# Design review: an antibody Fv against a pirin C-terminal domain-containing protein

The target is a pirin C-terminal domain-containing protein from Gammaproteobacteria, possibly a single domain of it: MRKTFEFEVKGHNVKITNSWFSGAKLYVNGDLKDTDKTRVARGDVALLATNLGEAGFLQIKPLSTPFTVEMDAYLVVGNNSEHVYSSHKQLNQ

The starting Fv is: VH: QVQLQESGAELVRPGASVKLSCKASGYIFTNYYMNWVKQRPGQGLEWIGNIFPFKGRINYNQKFKDKATLTVDKSSNTAYIQLSSPTSEDSAVYYCTREDYGFRYWGQGTTLTVSA VL: DIQLTQSPALMSASPGEKVTMTCSASSSVGYIYWYQQKPRSSPKPWIYLTSNLASGVPARFSGSGSGTSYSLTISSMEAEDAATYYCQQGSSTPYTFGGGTKLELK

Computed backbone of the complex, before any changes:
């Protein structure tokens, strides 16, 4: 079983795939940037991360539920962290 | 002014473990994977693996998993590759390279010669 | 593993000639990267994300392609373009390089 999360951040196309066989994979513009095979994620740790060049440092915090996995993404620039994507929460416009 | 400064050329006997270094400057060391690439004389490029200082994640090319050990020292912004039980097949130039839209920044290369 | 096959392995061109070399992937990739390498030097980033020129790369260079088929083109050969060119994929690990195309000045 595989779940896919896609979004855009500062002109970068971000894709995350998650499966129980292969774990989580983070792609930016089609390139594989990071992987993680943590079986239970609590939503408070950036288990996937990559640099987006001058746009900032992208951190992904997976959250395991009994039925699925959700993803939250944060863009870090200096001391500022912006919540830029959620698969399960509505973000501020 | 991203700079990757590699250690100097090495001449080693077969079987004598060797550790090569790559000191990074000009960027936030923990935010990027550091990659290692091998090039034998007159030949192409082989990706050995990478290490992500942010979380300690290491990925090896299966071909090199029993040959190379990748580590980092975050306090000195330095990445290392250790080669176990070197043979003549390990004689090559070893590059460290930082990914950012492909392998954008390269060290100058370290030549390893494994003598007979 | 995704294999990248570069063709031709060796070619020569006279100044002013158009040069095209190819990079074929064993399965689909998102983007291809190209590197130029001259003897006793580190590879230099040349083309990123298939078609974007790296800093300092002359406008006579271009890259194109999608899926499994990619190319690097020099619109008009210059002496300084004699080098070996490598393609590389980052879509899956292990990251892989093509075997290189050595371009010589005729």

HC and LC mark residues of the antibody's heavy and light chains, and numbering is sequential along each chain shown. The modelled site lies mostly on target strands, taking in H12, Y27, D31 to D36, L47 to A49, N51, F57 and Q59, with loops adding N29, G30, A46 and G53. It offers both an aspartate-rich stretch and a group of hydrophobic side chains.

All structures and outcomes described here are computed predictions, and none has been checked by experiment.

## CDR-H2 and CDR-L1

Trial 1 combines HC K55D in CDR-H2 with LC Y33I in CDR-L1, and is predicted to bind more weakly than the starting Fv, which remains the current lead. One mutation reverses a charge and the other replaces a phenol ring with a branched aliphatic group, but their effects cannot be separated. Neither this variant nor the starting Fv is placed reliably on the target, so there are no trustworthy contacts to compare.

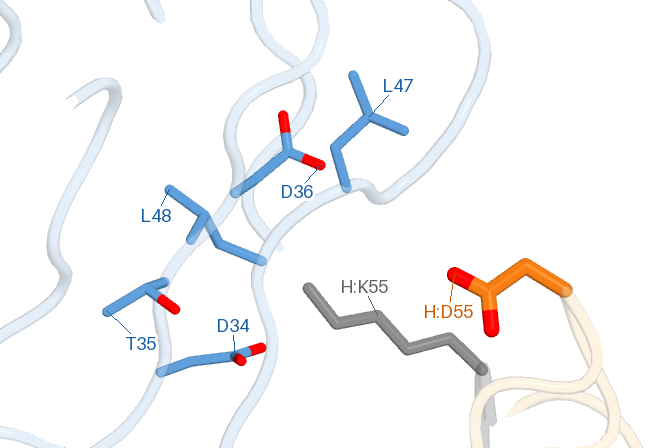
HC K55D is shown with target D34, T35, D36, L47 and L48, with the old side chain in gray, the new one in orange and target residues in blue. Dashes in these pictures mark polar contacts in a single prediction; a bond that most other predictions lack is treated as absent in the text.

Trial 2, HC F54I in CDR-H2, is predicted to be deleterious. Isoleucine keeps the position hydrophobic but gives up the flat ring. With the binding geometry unresolved, a need for that ring is only a possibility.

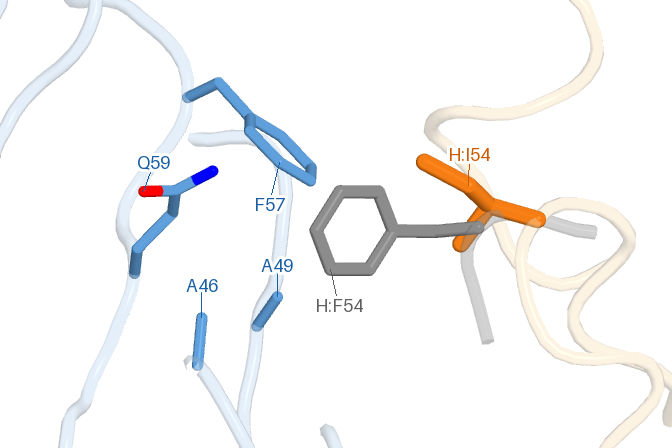
HC F54I is shown with target A46, A49, F57 and Q59.

Trial 3 makes HC F52K in the same loop, and predicted binding is reduced. A flexible cation replaces an aromatic group without producing a dependable pose, despite the target's acidic residues.

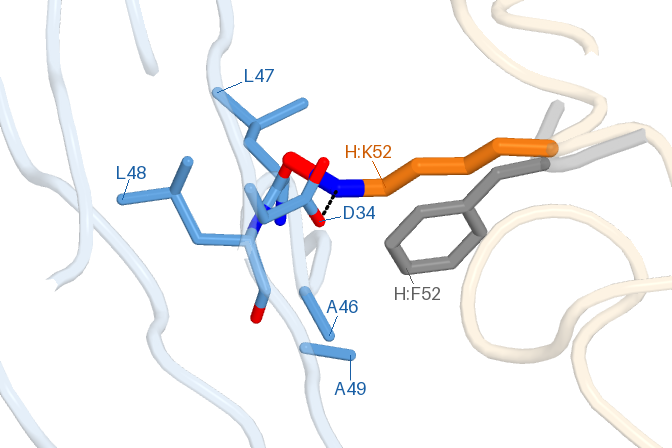
HC F52K is shown near target D34 and A46 to A49, with the old binder laid onto the new pose.

Trial 4, HC F54V, is predicted to bind more weakly. Valine is β-branched like isoleucine and offers even less nonpolar surface, though the complex is too uncertain to show what is lost.

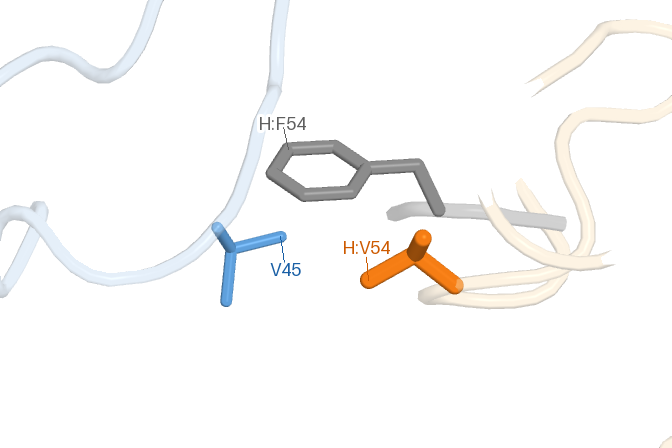
HC F54V is shown near target V45, with the old binder superimposed on the new pose.

Trial 5 introduces LC Y33F, which is predicted to be deleterious. Only the hydroxyl is removed, suggesting a polar role for it, but no reliable contact identifies a partner at this stage.

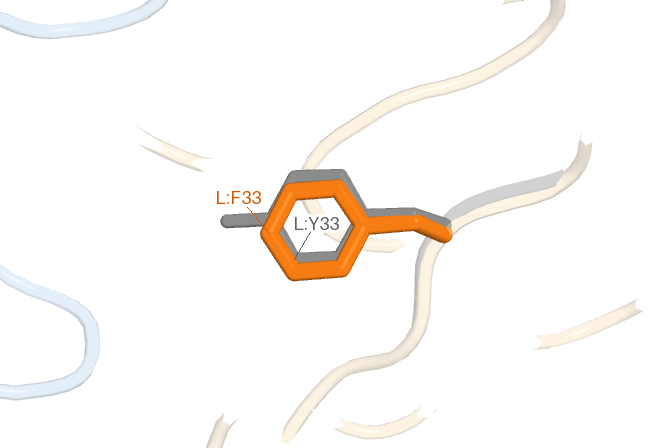
LC Y33F is shown with the old binder laid onto the new pose and no target residue close enough to draw.

In trial 6, LC Y33W, predicted binding is reduced. The indole is bulkier than tyrosine's ring and puts its hydrogen-bond donor elsewhere. The docking stays uncertain, but aromatic character alone appears insufficient here.

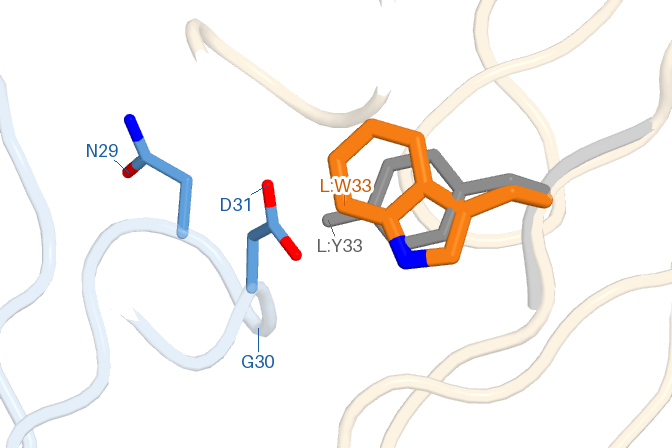
LC Y33W is shown near target N29, G30 and D31, with the old binder overlaid on the new pose.

Trial 7, HC F54L, is predicted to bind more weakly, again without a settled orientation. Leucine is not β-branched, so branching cannot account for all three losses at this position. The missing aromatic ring is the likelier common cause.

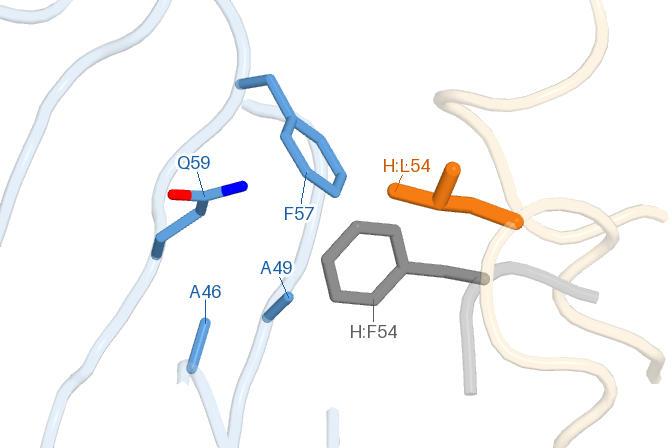
HC F54L is shown with target A46, A49, F57 and Q59.

## Across the HC loops

Trial 8 makes HC Y33F in CDR-H1 and is predicted to be deleterious. The ring stays while its hydrogen-bonding group goes. This hydroxyl may therefore be useful too, although neither model is firm enough to show how.

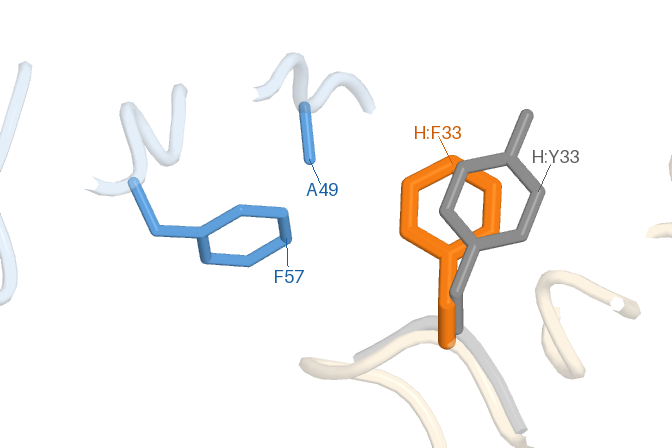
HC Y33F is shown near target A49 and F57, with the old binder laid onto the new pose.

Trial 9, HC D100R in CDR-H3, reduces predicted binding. A short acidic side chain becomes a long basic one, which could disturb either the loop or its approach to the target. No dependable contacts explain the result.

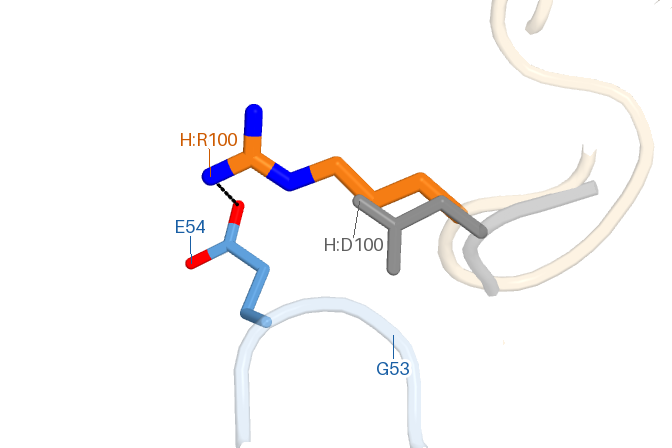
HC D100R is shown near target G53 and E54, with the old binder superimposed on the new pose.

Trial 10, HC F52W, is predicted to bind more weakly, and the placement remains ambiguous. Both lysine and a larger aromatic fall short of phenylalanine, which suggests that its particular size and shape matter.

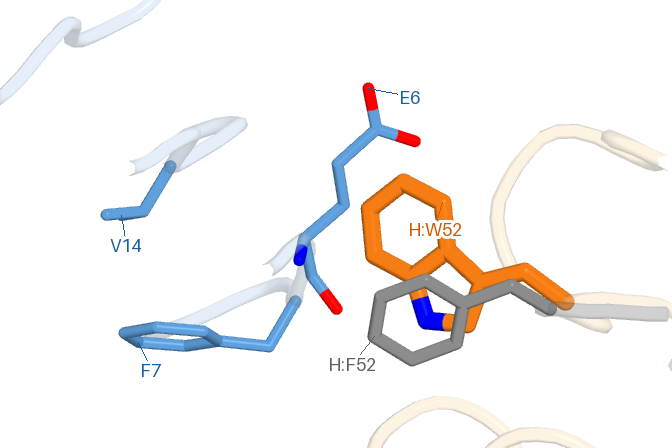
HC F52W is shown near target E6, F7 and V14, with the old binder overlaid on the new pose.

## CDR-L3 and CDR-H2

Trial 11 pairs HC F52Y with LC S92R in CDR-L3, and the pair is predicted to be deleterious. It adds a hydroxyl on one chain and a positive charge on the other. With no well-defined complex, neither can be singled out, and the starting Fv is still the current lead.

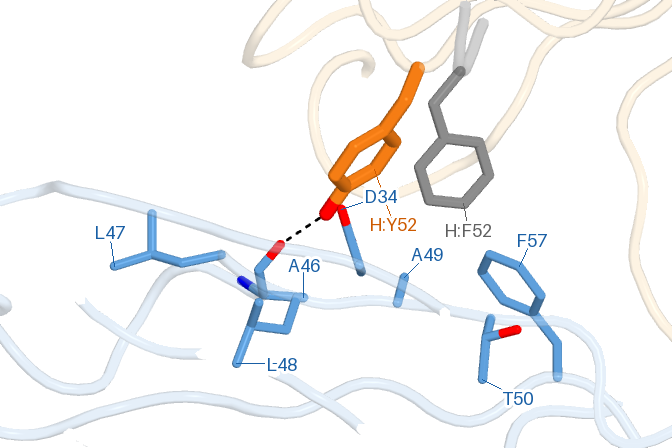
HC F52Y is shown with target D34, A46 to T50 and F57.

Trial 12 makes LC G90P in CDR-L3 and is predicted to bind far more tightly. Where the glycine version has no reliable placement, this Fv adopts a defined one. LC P90 rests against target D31 and forms a main-chain hydrogen bond with the backbone of target L32.

Proline has no amide hydrogen, so it must take part through its carbonyl, a group that glycine also has. The gain plausibly comes from the ring restricting a flexible loop and presenting that carbonyl to the target strand, along with some added packing. This variant becomes the current lead.

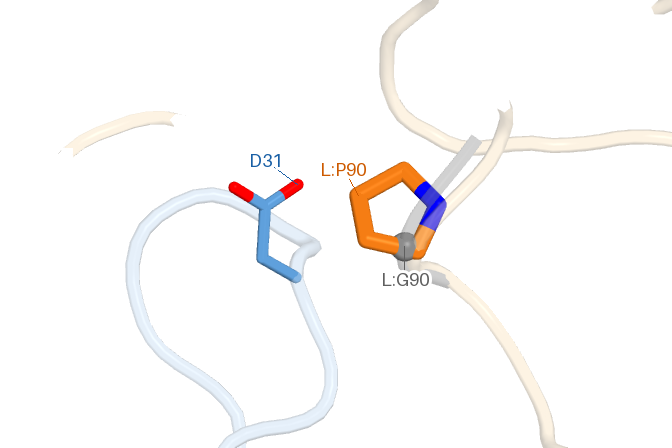
LC G90P is shown with target D31.

Trial 13 adds LC Y95R, which is predicted to be beneficial. Tyrosine hydrogen-bonds to the backbone of target L32 and arginine does the same, so the contacts do not explain the difference. A positive charge may suit the acidic surroundings of target D31 and D34, although no salt bridge from this arginine appears. The current lead now carries LC G90P and LC Y95R.

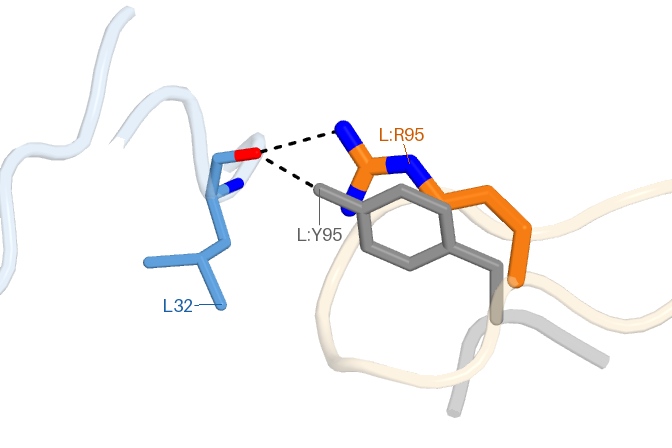
LC Y95R is shown with target L32.

## The CDR-H2 patch and the LC contacts

Trial 14 combines HC F54I with LC Y31T, and predicted binding is greatly reduced. In the current lead, HC F54 lies against target A46, A49, F57 and Q59, whereas isoleucine reaches only F57. LC Y31 packs against target N29, while the shorter threonine merely grazes N29, G30 and D31.

Elsewhere, HC E99 comes close to target D31, a potentially repulsive pairing of acids. LC L49 gains contact with target N29, and a hydrogen bond from HC R57 moves from the side chain of target T35 to its backbone. Lost aromatic packing is a reasonable explanation and agrees with the earlier HC F54 variants, but the size of the drop cannot be assigned to either mutation. Neither is kept.

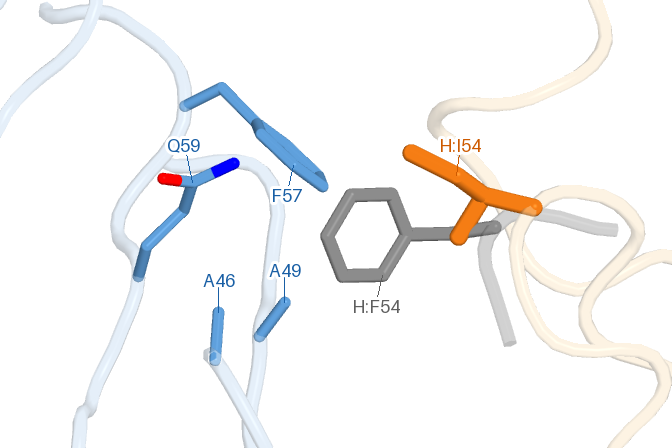
HC F54I is shown against target A46, A49, F57 and Q59.

Trial 15 combines HC K55F with LC T93N, and predicted binding is improved. HC K55 forms a salt bridge with target D34 and hydrogen bonds to the backbone of target T35 and L47. Phenylalanine trades these for packing along target A46, L47, L48 and A49. LC N93 sits against target L32, which threonine only brushes.

The neighbours adjust as well. HC F54 loses contact with target A46, while HC R57 gains a salt bridge with target D34. That arginine also packs against target T35 and hydrogen-bonds to its backbone in place of its side chain. It thus seems to take over the lysine's polar role while the new ring covers hydrophobic surface. Both mutations enter the current lead, with their separate contributions unknown.

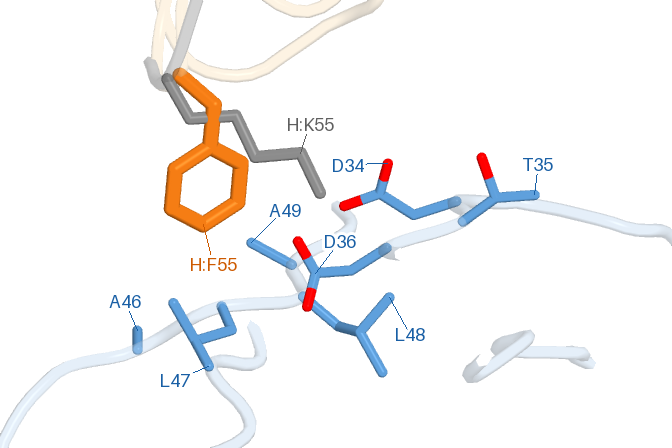
HC K55F is shown with target D34 to D36 and A46 to A49.

Trial 16, HC F55W, is predicted to bind more weakly. Tryptophan touches the same target stretch as phenylalanine, A46 to A49, so its contacts offer no explanation. The larger ring may simply fit less comfortably, and HC F55 is retained.

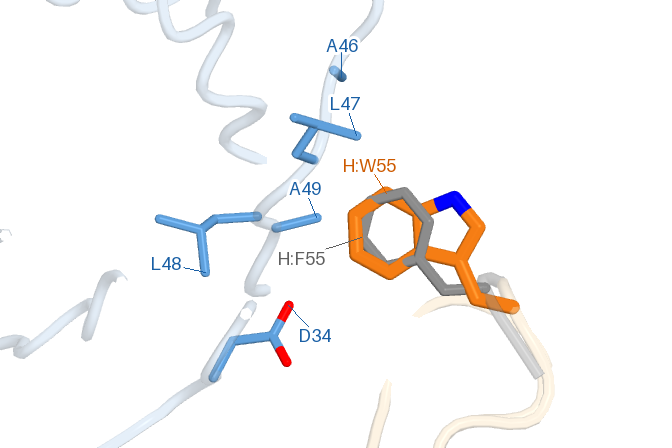
HC F55W is shown with target D34 and A46 to A49.

## The whole interface

The best design is that of trial 15, carrying HC K55F, LC G90P, LC T93N and LC Y95R. It has a confidently modelled interface and is predicted to bind far more tightly than the starting Fv.

Its sequence is: VH: QVQLQESGAELVRPGASVKLSCKASGYIFTNYYMNWVKQRPGQGLEWIGNIFPFFGRINYNQKFKDKATLTVDKSSNTAYIQLSSPTSEDSAVYYCTREDYGFRYWGQGTTLTVSA VL: DIQLTQSPALMSASPGEKVTMTCSASSSVGYIYWYQQKPRSSPKPWIYLTSNLASGVPARFSGSGSGTSYSLTISSMEAEDAATYYCQQPSSNPRTFGGGTKLELK

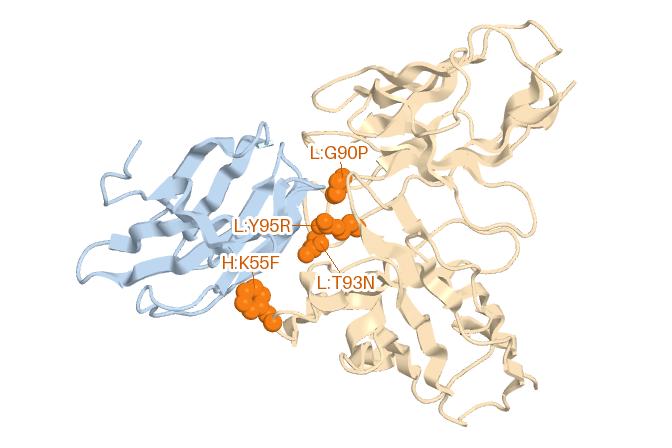
The whole final complex is shown with the target in pale blue, the binder in pale orange and the side chains that differ from the start as orange spheres.

At target D31 and L32, the predictions favor a conformationally restricted CDR-L3 that hydrogen-bonds to the strand backbone. LC P90 has the strongest individual support, followed by LC R95, while LC N93 is supported only together with HC F55.

Over the hydrophobic patch, they favor phenylalanines in CDR-H2. HC F52 and HC F54 both cover target A49 and F57, and HC F55 lies along target A46 to A49. Beside them, the basic HC R57 pairs with target D34 and D36, although no trial varies it.

Tyrosines supply further polar contacts. HC Y33 hydrogen-bonds to target D34 and LC Y33 to target D31, which may be why removing either hydroxyl lowers predicted binding. HC Y32 and HC Y101 hydrogen-bond to target N51 and H12 respectively, but remain unprobed, and LC Y31 packs against target N29.

The predictions disfavor aliphatic replacements for HC F54, lysine or tryptophan in place of HC F52, and tryptophan in place of HC F55 or LC Y33. Added positive charge is no general remedy for this acidic site, as HC D100R suggests. Many of these warnings come from designs without a reliable pose, so their structural reasons are tentative. Overall, the modelled preference is for a proline-braced CDR-L3, phenylalanine-sized rings on the hydrophobic patch, and well-placed tyrosines and arginines along the acidic strand.